The target was a PRC-barrel domain-containing protein from Methanosarcina.

Target sequence: MANRDNPDFLSASTIKGDKVVNREGEDLGKIEELMIDLHDGRIGYVVLSFGGFLGLGDKLFAIPWQAFKLRTHEHAFLLDIPKETLEKAEGFDKDNWPVTSHEWLSTVYGYYGYQPYWQTGVPEEAESQRMARTRGTSSERENPDFLSADTLKGDKVVNADGEDIGKIEEFMIDLTDGRIAYVVLSFGGFLGLGDKLFGIPWQAFTLMPHEHVFLLDVPKDVLEKAEGFDKNNWPVTNREWLATMYSYYGYQPYWQTQRIESRPGNI

Starting nanobody, numbered sequentially along the chain: DVQLQASGGGSVQAGGSLRLSCVASQNISSFQSVGWYRQVPGSQRERVALILGDVASYAGSVEGRFTISRDNAKNSIYLQMNNLKPEDSAVYYCRAYRGQIYWGQGTQVTVSS

Here is the predicted structure of the unmutated complex.
């Protein structure tokens, strides 16, 4: 019997601000930001706020997602490390964030004893074709690898025909591995009245992060006719619903894209 | 480099049928969407039909008369056009999307009354 009191999925907005404790019950601070790896559609690292005196001078720490486990029921996460580990760690200030890169993040992962997530999987051949198309213009090769979920929220969504089809509303996170289970598109909001929401696979977007634009090649009238869901009545997120939604957009679910071969007869 | 070669256009009497074909130089399952657009001189291209994933969508003016399909094994996209009307006369372009739009050369369809 499935335990439905333990959510497998939470929105980025719900996770932000959650309390962090260790196994001994010590207060390790709170989740300040979720940094999204734009290439993989997953949390690259969590920014933890710890050690400040009330309202003054908290230090920030980059922590691998794998280090956290959800403590159900209380909007809390377990980070099973001694408090001294954070006290000794090289943190950073809100006003002086490190330059983020896979090289830097490898040192973060190594400090906490984890292998980086991009080194443990076998890259799928179609992955480069499914990644958001980000170049073809005079943009520099040094695109940011990571942006916060808050930075990405509110970004404009257009289709390839140039129609405005809404904005990024939210990210739903699979708590098991920190992957984006789906992106929530807000379409049709008019005078603050009832936007329709749609769940969209991360892979369906082409990202232009410097322009704050996501491309999604869906005709506007298709979204106008679709039911979507209501801000006040979100669907229950589960693998059956996700698989149906992924299939609608022509994708395998994200939990299957890292497998060597998904169907024996597909040669 | 993506190339799309459209064919199957021609002249037909109103009420007739045509089948358009488009052959892609790359695996069409790698595209996020594939479809057909049409253009009358002096107007913008307009969507006729689009396959997004496994779901087809149609412009209202052709719904019920046109059927889009694809054959991944042949790298081909088809448009079956039935009960053609003079207003369906246009240059028809196949279109594929993968981070950007790719257009075929177009094939002329002329429907006479």

All structures and effects on binding were computed rather than measured.

The first variant combined Q32N in CDR1 with Y97F in CDR3. Gln32 had hydrogen-bonded to the target's Tyr251 and the backbone of Gln203 and Ala204, while Tyr97 lay against Ala160 and Asp217 and bonded to Thr206. Predicted affinity fell sharply relative to the starting design, which remained the parent. Asn32 kept only Tyr251, probably being too short to reach the backbone, and Phe97 kept only Asp217. Either mutation could have been responsible.

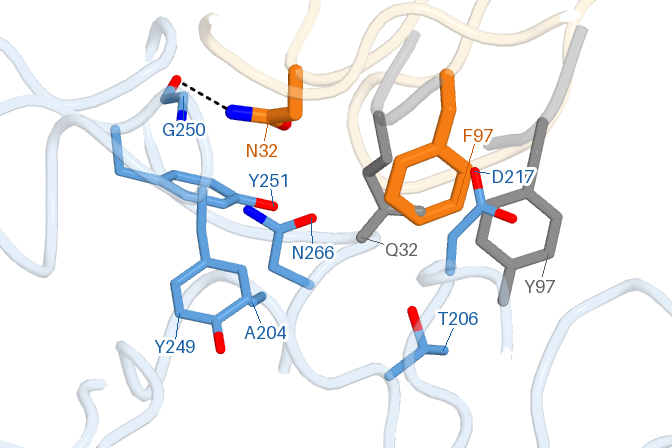
Q32N and Y97F near target Ala204, Thr206, Asp217 and Tyr251, with old side chains gray, new ones orange and target residues blue. In every panel, a dashed line is a polar contact in that particular model; the discussion ignores those that don't recur across predictions.

Y97F was next paired with V55I in CDR2, where valine rested on the target's Tyr248. The predicted advantage went to the variant, which became the parent. Ile55 reached Val222 and Tyr249 as well, Phe97 contacted Ala160, Leu215 and Asp217, and the binder's Asp54 gained a backbone-to-backbone hydrogen bond with Tyr248. Broader nonpolar packing may have helped, although neither mutation was isolated. The bond to Thr206 appeared dispensable.

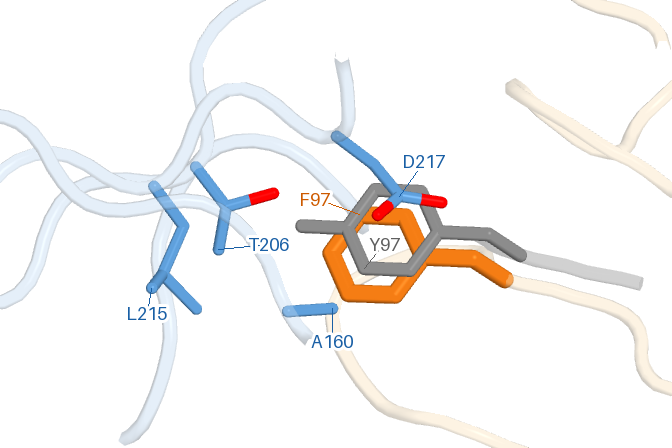
Y97F beside target Ala160, Thr206, Leu215 and Asp217.

G53L replaced a CDR2 glycine that grazed the target's Tyr248, Tyr249 and Gly250. The net result was much poorer predicted binding. Leucine packed against Tyr249 and Gly250, but the binder lost both the Asp54 backbone bond and the contact of Ile55 with Val222. Glycine's small size or flexibility probably let the loop sit close.

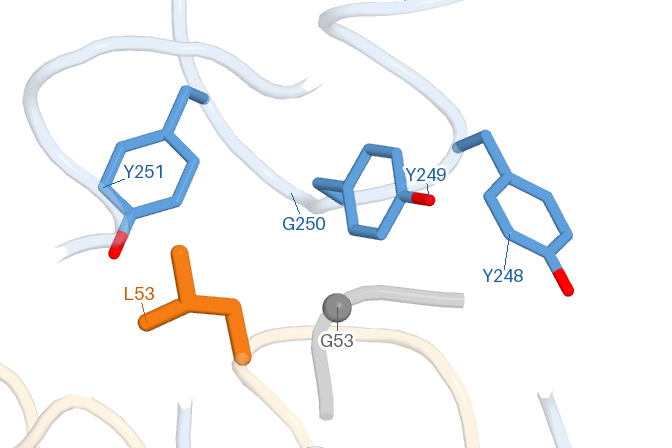
G53L beside target Tyr248, Tyr249, Gly250 and Tyr251.

L52Y and D54Q in CDR2 were introduced with Q100V in CDR3. Leu52 had touched the target's Val218, Asp54 had bonded to the Tyr248 backbone, and Gln100 had brushed Arg135. In the model, the combination appeared to boost binding, and it was carried forward. Tyr52 packed against Leu216, Asp217, Val218, Tyr249 and Tyr251, and hydrogen-bonded to Tyr251 and the Ala204 backbone. Gln54 kept the backbone bond and added packing on Tyr248, while Val100 remained peripheral. Tyrosine's ring and hydroxyl offered a plausible explanation, but the three contributions could not be separated.

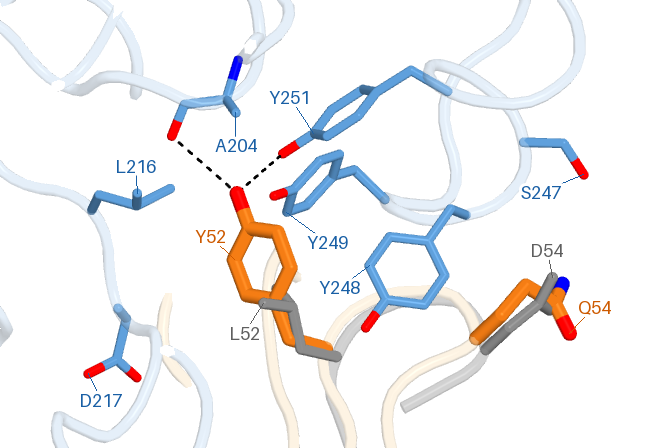
L52Y and D54Q among target Ala204, Asp217, Tyr248, Tyr249 and Tyr251.

Q32I replaced the glutamine that bonded to the backbone of the target's Gln203 and Ala204. Computed affinity dropped far below the parent's. Ile32 only skimmed Tyr251, and the binder's Tyr52 lost hold of Leu216 and Tyr251. Together with the asparagine variant, this suggested that the position needed both the reach and the amide of glutamine.

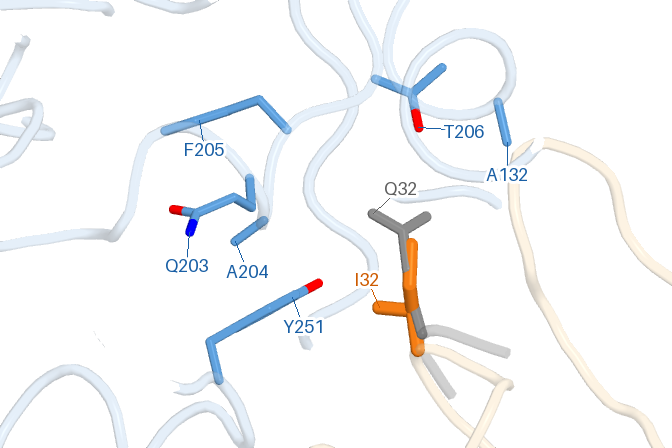
Q32I near target Gln203, Ala204 and Tyr251.

R95G and F97L altered two CDR3 residues: an arginine salt-bridged to the target's Asp161 and Asp217, and the ring lying on Ala160, Leu215 and Asp217. The predicted comparison heavily favored the parent. The variant could not be placed reliably on the target. Removing a positive charge from between two carboxylates was a likely cause, although losing the ring may also have mattered.

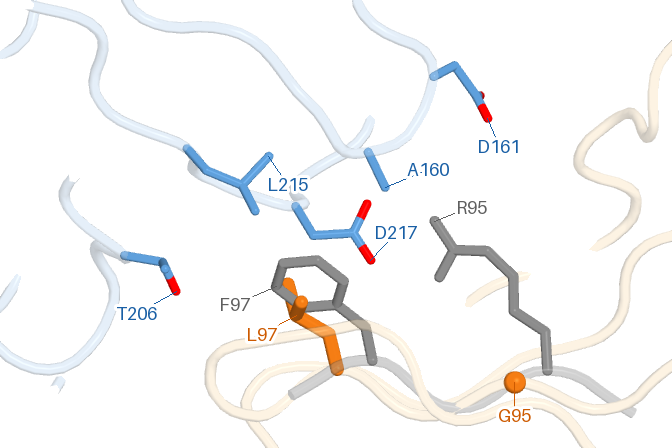
R95G and F97L near target Ala160, Asp161, Leu215 and Asp217.

Y58N changed a CDR2 residue in marginal contact with the target's Asp221. On balance, predicted binding was essentially unaffected, and the parent was kept. Asparagine was equally remote, suggesting that this position contributed little.

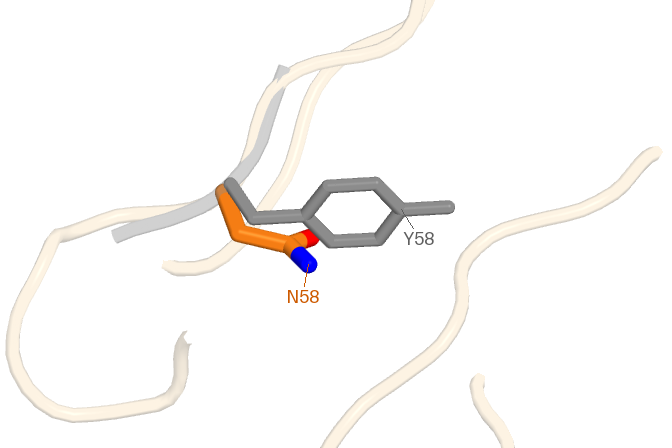
Y58N, with no target residue close enough to be drawn.

Another variant combined Q54L in CDR2 with G99L and I101D in CDR3. Gln54 had engaged the target's Tyr248, the Gly99 backbone had bonded to Arg135, and Ile101 had rested on Ala160. These mutations appeared to compromise modelled binding severely. No dependable binding geometry emerged, and no single mutation could be blamed. Leu99 may have distorted the loop, or Asp101 may have been repelled by the acidic surface around Ala160.

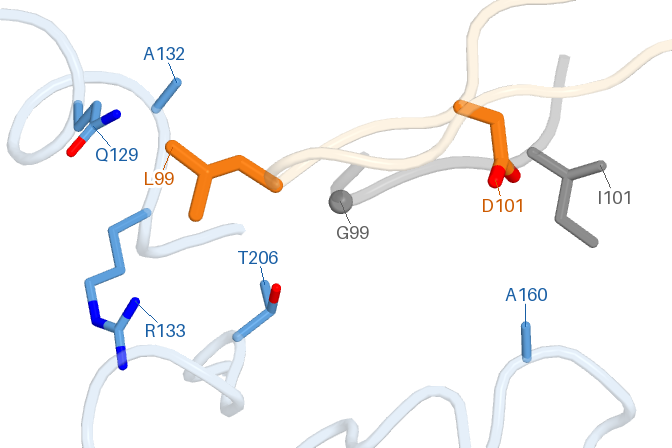
G99L and I101D near target Ala132, Arg133 and Ala160.

L50Y enlarged the CDR2 leucine lying on the target's Pro219. Predicted affinity decreased relative to the parent. Tyr50 kept Pro219 and added Val222, and the binder's Arg47 gained a salt bridge to Asp161, but Tyr52 lost Leu216. The contacts did not clearly explain the decline, though the ring may have crowded its neighbors.

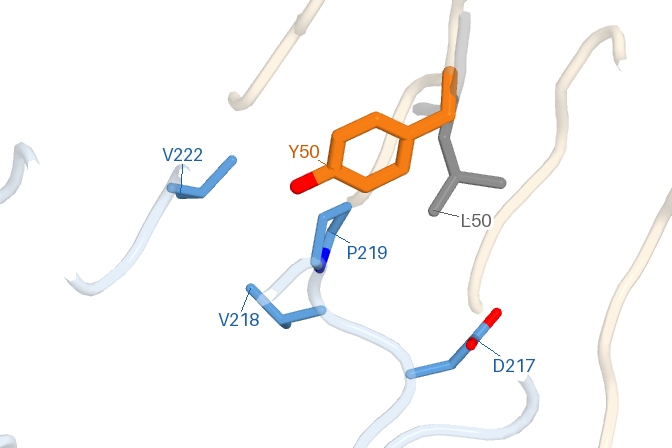
L50Y beside target Val218, Pro219 and Val222.

V100I lengthened the CDR3 side chain that just reached the target's Arg135. Variant and parent were roughly tied in predicted binding, so valine stayed. Isoleucine packed more fully against Arg135, but this contact, probably at the exposed rim, seemed to be worth little.

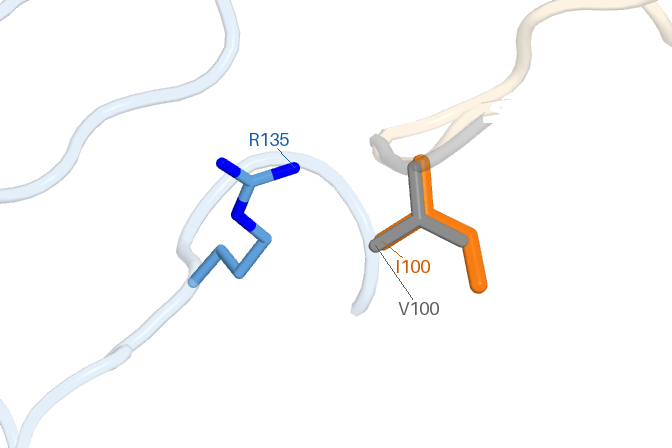
V100I beside target Arg135.

S29T in CDR1 was paired with S57Y in CDR2. Ser29 had no stable contact, and Ser57 lightly touched the target's Pro219 and Val222. Overall, computed binding was little changed, and neither mutation was retained. Thr29 remained free, whereas Tyr57 packed on Pro219, Asp221 and Val222 and hydrogen-bonded to Asp221. The binder's Arg47 exchanged Asp221 for Asp161 and Glu163, and Tyr52 lost its packing on Tyr251, so gains and losses may have cancelled.

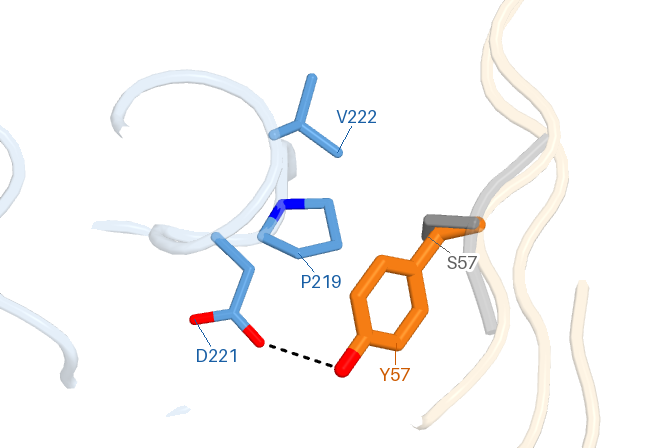
S57Y beside target Pro219, Asp221 and Val222.

I55W replaced the CDR2 isoleucine nestled among the target's Val222, Tyr248 and Tyr249. The model indicated that it weakened binding. Tryptophan contacted only Tyr248, and the binder's Tyr52 lost Leu216 and Tyr251. The indole was probably too bulky for this hydrophobic site and displaced the loop.

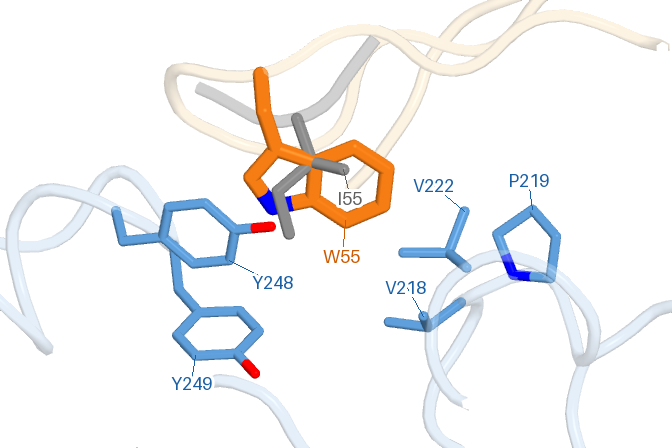
I55W near target Val222, Tyr248 and Tyr249.

V100L again changed the valine at the fringe of the target's Arg135. Predicted affinity was maintained, and the parent stood. Like isoleucine, leucine packed on Arg135, supporting the inference that extra nonpolar bulk here brought little benefit.

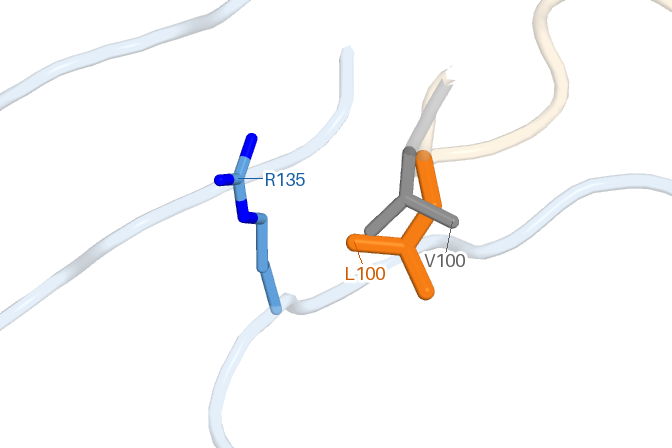
V100L beside target Arg135.

A56I altered a CDR2 residue with no persistent target contact. The variant had the advantage over the parent in predicted binding and was adopted. Ile56 made no lasting contact either, but the binder's Arg47 gained salt bridges to Asp161 and Glu163, and Gln54 gained packing on Ser247. The effect was presumably indirect, perhaps through the conformation of the loop.

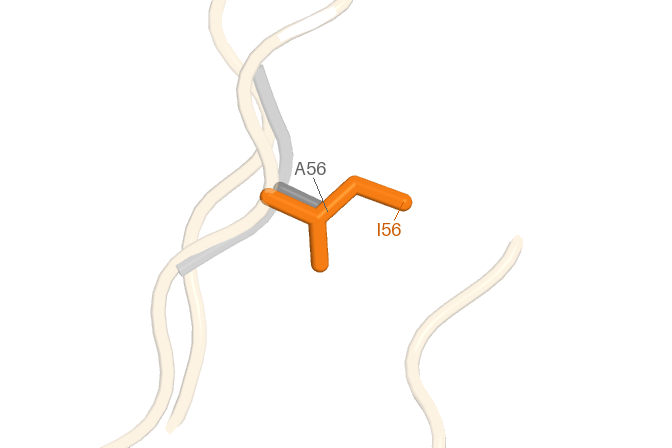
A56I, with no target residue near enough to be shown.

This last variant was the best overall, with a confidently modelled interface and far better predicted binding than the starting design. It carried L52Y, D54Q, V55I, A56I, Y97F and Q100V.

Final sequence: DVQLQASGGGSVQAGGSLRLSCVASQNISSFQSVGWYRQVPGSQRERVALIYGQIISYAGSVEGRFTISRDNAKNSIYLQMNNLKPEDSAVYYCRAFRGVIYWGQGTQVTVSS

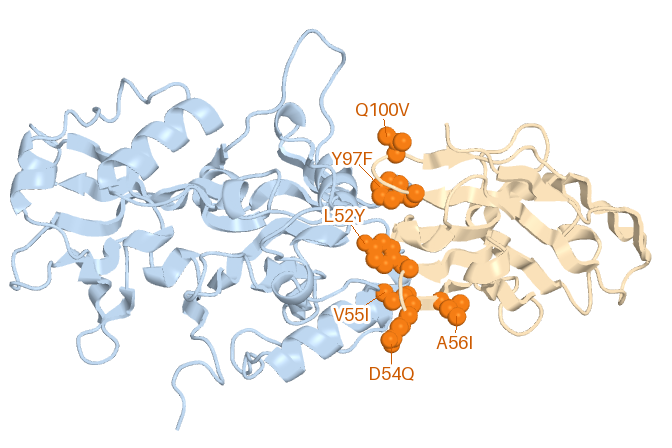
The final complex, with the target pale blue, the binder pale orange and side chains that differ from the start as orange spheres.

The predictions favored a binder that met the target's acidic patch of Asp161, Glu163, Asp217 and Asp221 with Arg47 and Arg95, supported by hydrogen bonds from Ser33 and Tyr37, and that reached the Gln203 and Ala204 backbone with Gln32. In CDR2, the preferred design placed leucine at 50 on Pro219, glycine at 53, and tyrosine at 52 and isoleucine at 55 against the hydrophobic surface formed by Val218, Val222, Tyr248 and Tyr249. Gln54 held Ser247 and Tyr248, while isoleucine at 56 seemed to help indirectly. In CDR3, nonpolar Phe97 and Ile101 covered Ala160. Positions 58 and 100 tolerated the substitutions tried. The predictions argued against a shorter or nonpolar residue at 32, added bulk at 50 or 53, and tryptophan at 55. Less certainly, since these changes came in combinations, they also disfavored removing Arg95, enlarging Gly99 or placing an acid at 101.